The target is ACR.

Target sequence: MRTWRDGDGTLTVDTKSEAEPGARAREVPLRIAASYRARTKGLLGRDGIEGAMMLTPCGSVHTFRMRFPIDVAYLDRKFRVLAVTTMKPGRLGLPRLRARHVVEAEAGAMERWGVRPGVRLELKAASATAP

Starting nanobody, numbered sequentially along its chain: EVQLVESGGGLVQAGGSLRLFCAASGFTLSNYNIAWLRQAPGKRREWVALILPDGAAYYADSVKDRFTISRDNAKNTVSLQMNSLKPEDTAIYFCARFAGFAGDLWGQGTQVTVSS

Structure prediction before any mutation:
């Protein structure tokens, strides 16, 4: 089992599992929140988000005390999208038993990226190099 | 092993009260958000209440003013006081742990049955 660490990375949307013609692979900047501290911080205190944030492990999300709406993609262990929803602040999402990761983005972004149920995402942590 | 265990369920008459408990094993609840959810037979799971480490509490509209979530850090538990119970409150009740915004652990549930 892969152990995730906080940091930056890249989200790639695998459009081969989509039936939509003309869709292109898209690389999106990713932030990974795996530690308790990072998952606690989340998007708190922000007015928006650029790119995507992955929360892992995560089977549900709440948006209490957030200041803007977000798109939320629930992913299984193999990074296949189980569901996508848009959440306004002050909501609690229902747990999804198969979900292992959640990706958050600007409201509307998942549609623009072609992220929908059945699509597979590739999430790569940035390679660490000694300074 | 890290787990959440619900207790306090049972059979109660409409209009009655019941208190549920959510106890943590293998970790300390005080730094986590804790939610209660429920699932009635043949229905989708729905949220009920959420309590933050600082004591702020949020409720679904259907239970507001009837249910109270509270935290007891000394006992490492969260409880749900349910008053003015209705047959529609019949469900399996689950507690769930959130590390900040991220829910990552839930229990197996405790049955609440409200008879008319």
């Amino acid at each position: 089992m892969r152990t995730w660490r906080d940091g930056d990375g890249t989200l790639t949307v695998d459009t081969k599992s989509e039936a939509e013609p003309g869709a292109r692979a898209r690389e999106v900047p990713l932030r990974i929140a795996a530690s308790y501290r990072a998952r606690t911080k989340g998007l708190l205190g922000r007015d928006g988000i650029e790119g995507a944030m992955m929360l892992t492990p995560c089977g549900s999300v709440h948006t209490f005390r957030m200041r803007f709406p977000i798109d939320v993609a629930y992913l299984d262990r193999k990074f296949r999208v189980l569901a996508v929803t848009t959440m306004k602040p002050g909501r609690l999402g229902l747990p999804r038993l198969r979900a292992r990761h959640v990706v958050e983005a600007e409201a509307g972004a998942m549609e623009r990226w072609g992220v929908r149920p059945g699509v597979r995402l590739e999430l790569k942590a940035a390679s660490a190099t000694a300074p | 092993e890290v787990q959440l265990v619900e207790s306090g369920g049972g059979l109660v008459q409409a209009g009655g009260s019941l208190r549920l408990f959510c106890a943590a094993s293998g970790f300390t609840l005080s730094n986590y958000n804790i939610a209660w959810l429920r699932q009635a037979p043949g229905k989708r799971r729905e949220w009920v209440a959420l309590i933050l480490p600082d004591g702020a509490a949020y409720y679904a509209d259907s239970v507001k003013d009837r249910f109270t979530i509270s935290r007891d850090n000394a006992k490492n538990t969260v409880s749900l006081q349910m008053n003015s119970l209705k047959p529609e409150d019949t469900a399996i009740y689950f507690c769930a742990r959130f590390a900040g915004f991220a829910g990552d652990l839930w229990g197996q549930g405790t049955q609440v049955t409200v008879s008319s």

All structures and effects described here are predicted, and none rests on a binding measurement.

Round 1 pairs L50F with D54L in CDR2. Binder Leu50 packs against target His62, Phe64 and Leu92, while Asp54 forms a salt bridge with target Arg65. Predicted binding by the variant trails that of the parent, the best design so far. No reliable pose emerges. Leucine cannot keep the salt bridge and phenylalanine may crowd its neighbours, but the two effects cannot be separated.

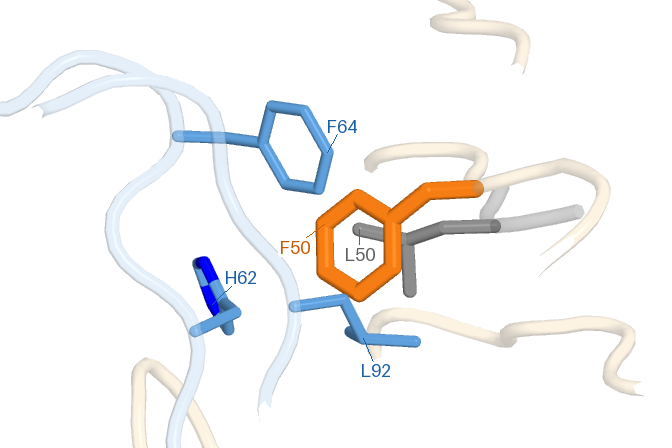
L50F beside target His62, Phe64 and Leu92, with the old side chain gray, the new one orange and target residues blue. Each close-up shows one of several predicted models, with close polar atoms joined by dashes; the discussion ignores those that don't recur across predictions.

Round 2 combines N33K in CDR1 with F101L in CDR3. Asn33 hydrogen-bonds to target His62. Phe101 lies against target Lys41, Gly42, Leu44, His62 and Met66, with backbone bonds to Arg39 and His62. Computation places the variant far below the parent, and its position on the target is uncertain. Leucine may underfill the ring's site, or lysine may be too long for the space beside His62.

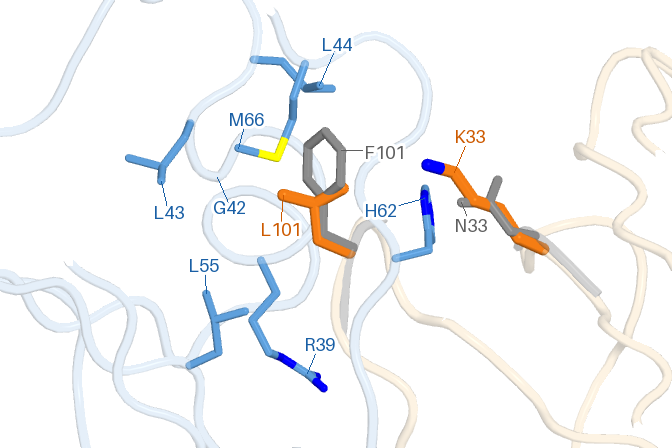
F101L and N33K with target Arg39, Gly42, Leu44, His62 and Met66.

Round 3 tests N31S in CDR1, where Asn31 makes a backbone hydrogen bond with target Tyr36. The variant should bind about as avidly as the parent, which is retained. Ser31 makes the same bond, suggesting that it does not depend on the asparagine side chain.

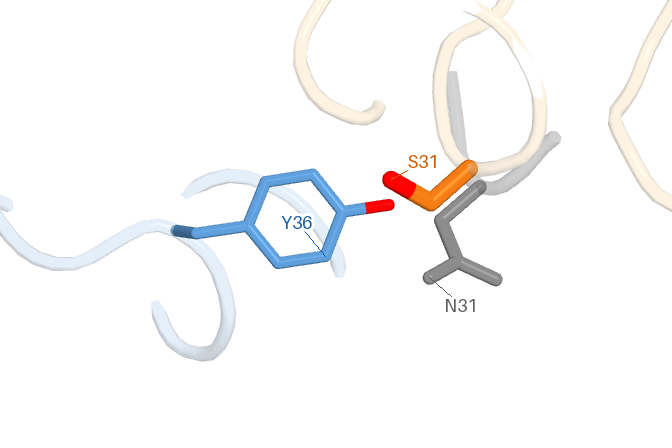
N31S beside target Tyr36.

Round 4 introduces Y58S in CDR2 and G100D in CDR3. Tyr58 rests on target Phe64, and Gly100 has a backbone hydrogen bond with target His62. The variant is predicted to lose much affinity. Its pose is unresolved. Serine gives up the aromatic packing and aspartate adds bulk and charge where there was no side chain, so either could be responsible.

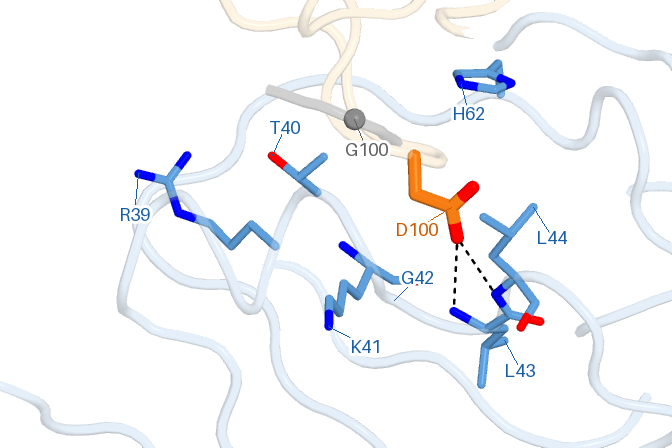
G100D near target Arg39, Thr40, Leu44 and His62.

Round 5 makes the CDR2 swaps L52V and Y58D, at residues that pack against target Arg65 and Phe64, respectively. When they are introduced into the parent, modelled binding is greatly weakened. No dependable pose is found. Both side chains shrink, and a carboxylate is probably a poor partner for the Phe64 ring.

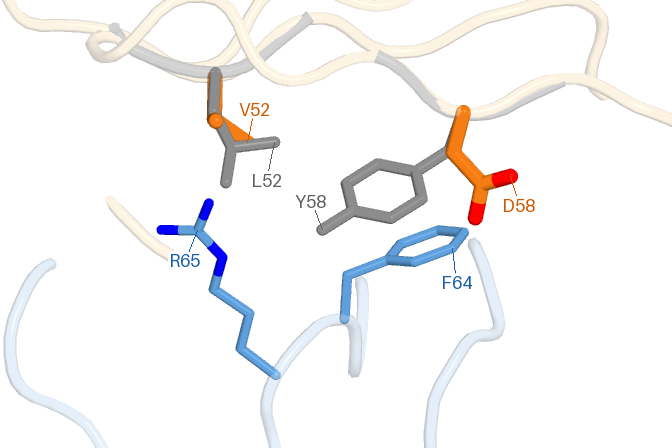
Y58D and L52V with target Phe64 and Arg65, the variant overlaid on the earlier design's pose.

Round 6 joins F98Y and G103Q in CDR3. Phe98 contacts target Ser60, Val61, His62 and Leu92, and Gly103 pairs its backbone with target Gly59 and Ser60. Predicted binding surpasses that of the parent, and both swaps are carried forward. Tyr98 keeps all the ring's contacts except Ser60. Gln103 preserves the backbone pairing, packs against Ser60 and adds a hydrogen bond to the Gly59 backbone. Binder Arg45 also reaches target Pro95, although binder Arg44 nears the like-charged target Arg96. The extra bonding plausibly helps, but neither swap is tested alone.

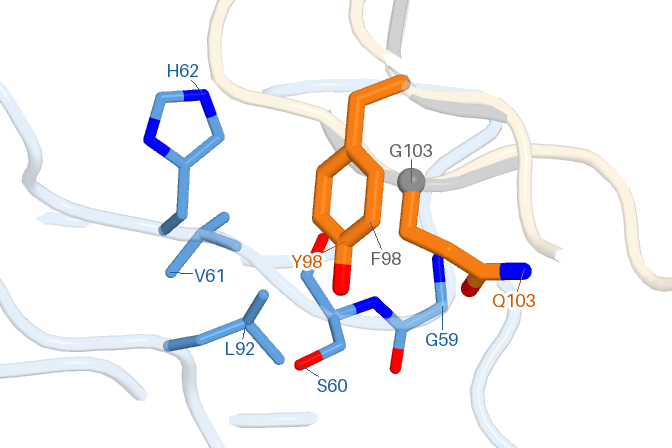
F98Y and G103Q with target Gly59, Ser60, Val61, His62 and Leu92.

Round 7 applies Y98F and Q103I. Tyr98 sits on target Val61, His62 and Leu92, while Gln103 bonds with Gly59 and Ser60. Computation ranks the variant far below the parent, without a trustworthy pose. Since the starting design accommodates Phe98, suspicion falls on Ile103, whose branched, nonpolar side chain cannot hydrogen-bond as glutamine does.

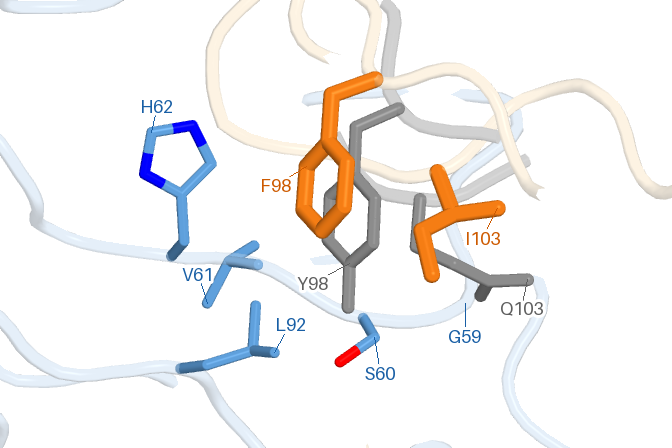
Y98F and Q103I with target Gly59, Ser60, Val61, His62 and Leu92.

Round 8 tests A102G in CDR3, where Ala102 nestles against target Arg39, Leu55 and Cys58. The variant should bind less avidly than the parent. Gly102 only grazes Cys58, and binder Arg44 and Arg45 lose their approaches to target Arg96 and Pro95. The alanine methyl probably fills a small hollow and steadies the loop.

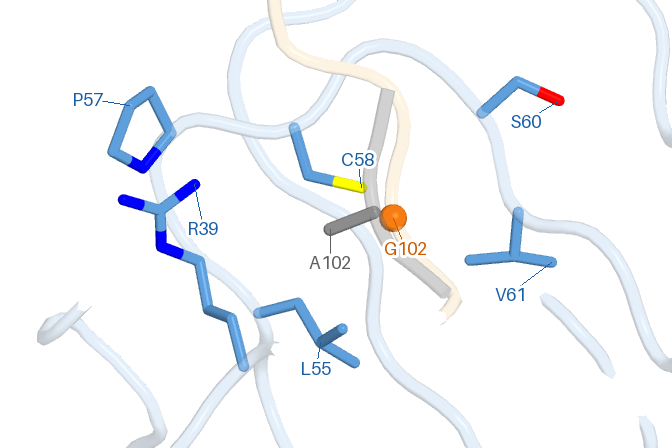
A102G with target Arg39, Leu55, Cys58 and Val61.

Round 9 combines Y32W in CDR1 with F101Y. Tyr32 leans on target Tyr36, and Phe101 contacts target Lys41, Gly42, Leu44, His62 and Met66. The variant is expected to gain substantial affinity and becomes the parent. Trp32 still packs against Tyr36. Tyr101 leaves Lys41 but adds packing with target Leu43, Leu55, Val61 and Glu104, and hydrogen-bonds to Glu104 and the Leu43 backbone. Elsewhere, binder Leu37 gains target Leu92 and binder Ala102 loses target Arg39. A hydroxyl that finds polar partners within a largely nonpolar pocket is an attractive explanation, though Trp32 may share the credit.

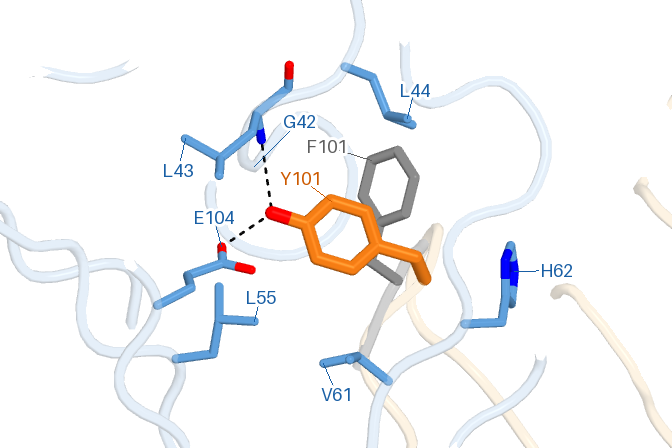
F101Y with target Gly42, Leu43, Leu44, Leu55, Val61, His62 and Glu104.

Round 10 makes the CDR2 swap P53M, at a proline with no consistent target contact. With this swap in the parent, predicted binding improves, and Met53 is kept. It merely brushes target Tyr36, while binder Asn33 loses its hydrogen bond to target His62. These contacts do not explain the gain.

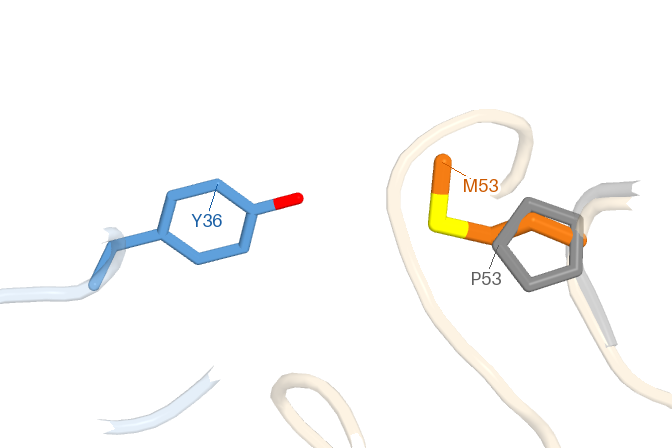
P53M near target Tyr36.

Round 11 introduces G100R and Y101D. Gly100 makes its backbone bond with target His62, and Tyr101 fills the pocket bounded by target Leu44, Leu55, Met66 and Glu104. Modelled binding falls far short of the parent's. Arg100 lies against target Arg39, and Asp101 scarcely reaches Arg39 and Ser60. Binder contacts from Trp47, Ala102 and Gln103 are also lost. Aspartate is probably too short for the pocket and repelled by Glu104, while Arg100 brings like charges together.

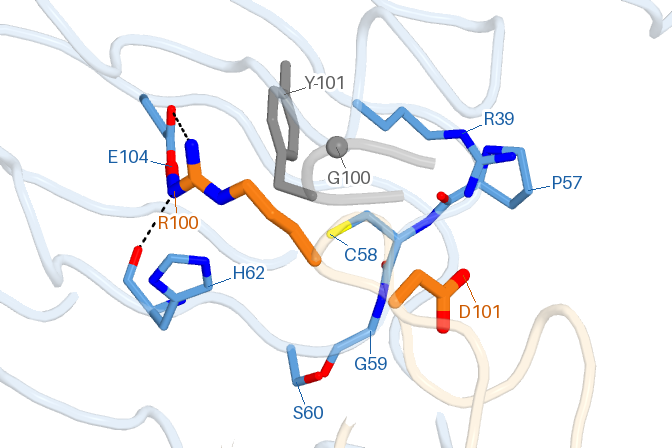
Y101D and G100R with target Arg39, Ser60, His62 and Glu104, the old binder overlaid on the new pose.

Round 12 pairs A99E with Y101V in CDR3. Ala99 touches target Tyr36 and Arg39, and Tyr101 occupies its pocket, bonded to target Leu43, His62 and Glu104. Computation puts the variant far below the parent. The pose shifts: Glu99 packs against target Arg39 and Thr40, with backbone bonds to Arg39 and Ser60, while Val101 meets only Pro57. Binder Gly100 loses its bond to His62. The new contacts apparently cannot offset the vacated pocket, though neither swap is isolated.

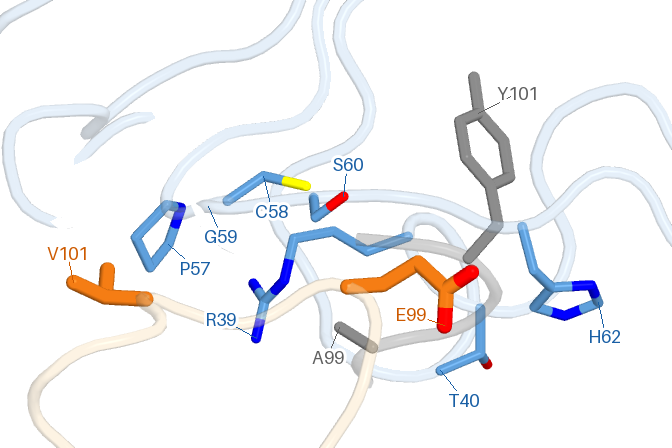
Y101V and A99E with target Arg39, Thr40, Pro57, Ser60 and His62, the old binder overlaid on the new pose.

Round 13 combines N31S with A56E in CDR2. Asn31 has its backbone bond with target Tyr36, and Ala56 lightly touches target Arg65. The variant should bind roughly as avidly as the parent, and neither swap is adopted. Ser31 again keeps the bond. Glu56 forms a salt bridge with Arg65, but binder Tyr58 loses its hydrogen bond to that arginine, so one interaction may simply replace another.

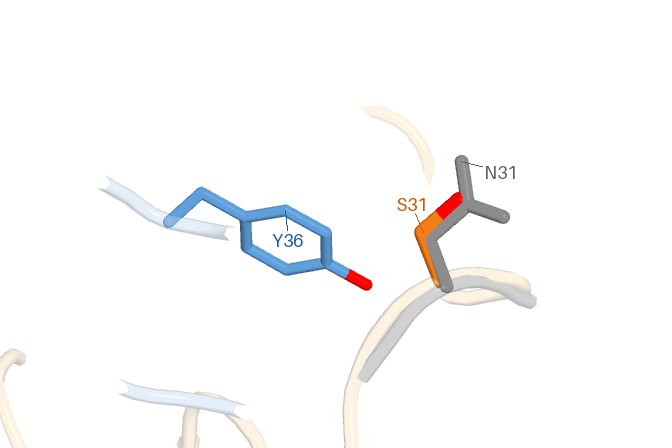
N31S beside target Tyr36.

Round 14 tests Y98E, replacing the ring that packs against target Val61, His62 and Leu92. The variant is predicted to suffer a large loss of affinity. It has no well-defined pose. Phenylalanine and tyrosine both fit here, so this mostly nonpolar patch probably needs a broad ring and tolerates charge poorly.

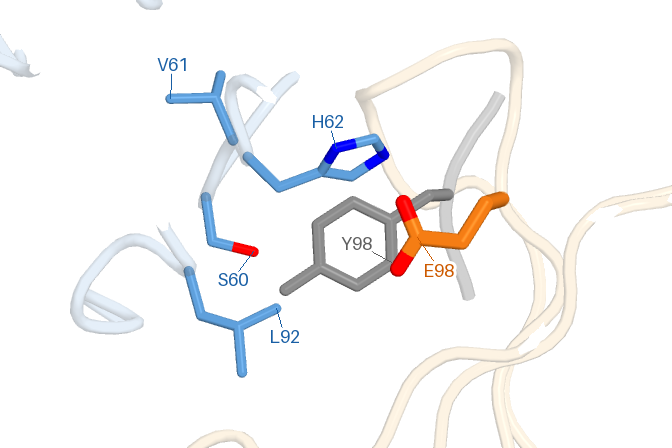
Y98E with target Ser60, Val61, His62 and Leu92.

Round 15 tests G100A, at the glycine whose backbone bonds with target His62. When it is introduced into the parent, predicted binding is sharply weakened. Ala100 keeps that bond and touches target Thr40. Binder Leu50 gains target Leu92, while Ala102 loses target Cys58. These modest changes hardly explain so large a drop. The loop may need a conformation available only to glycine, consistent with the poor showing of the variants containing Asp100 or Arg100.

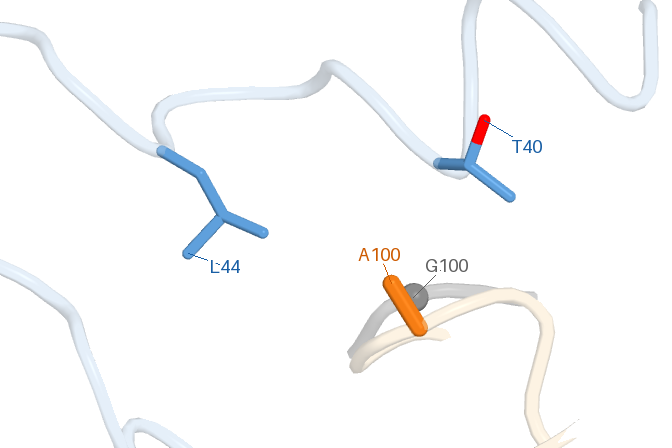
G100A near target Thr40 and Leu44.

The best design overall is that of round 10. It carries Y32W, P53M, F98Y, F101Y and G103Q, has a confidently modelled interface, and is predicted to bind far better than the starting nanobody.

Final sequence: EVQLVESGGGLVQAGGSLRLFCAASGFTLSNWNIAWLRQAPGKRREWVALILMDGAAYYADSVKDRFTISRDNAKNTVSLQMNSLKPEDTAIYFCARYAGYAQDLWGQGTQVTVSS

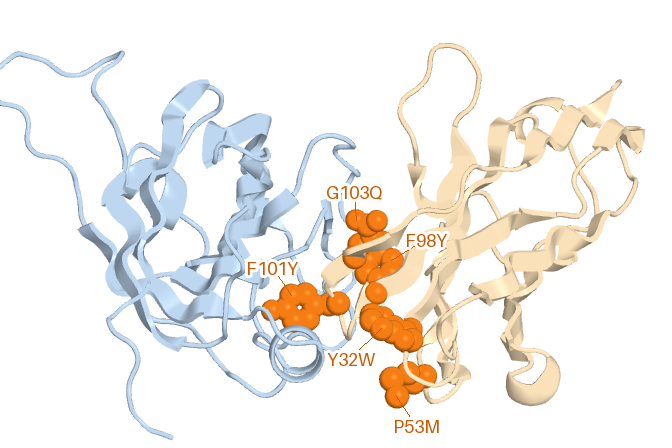
The final complex, with the target pale blue, the binder pale orange and side chains that differ from the start as orange spheres.

The predictions favor a binder anchored by CDR3. Tyr101 fills the target's nonpolar pocket while bonding to Glu104 and the Leu43 backbone, and an aromatic residue at binder position 98 covers target Val61, His62 and Leu92. Around these rings, the models favor glycine at 100, alanine over glycine at 102, and a polar glutamine at 103 along target Gly59 and Ser60. Binder Asp104 pairs with target Arg39.

In CDR2, the favored design keeps Leu50 and Tyr58 against target Phe64, and Leu52 and Asp54 against Arg65, although these are only changed in pairs. It also has Trp32 and Met53 near target Tyr36, while position 31 accepts asparagine or serine. Framework Trp47 and Trp106, neither of them varied, cover target Phe64, Leu92, Pro95 and Leu97. The predictions argue against any side chain at binder position 100, charge at 98, and smaller nonaromatic residues at 58 or 101.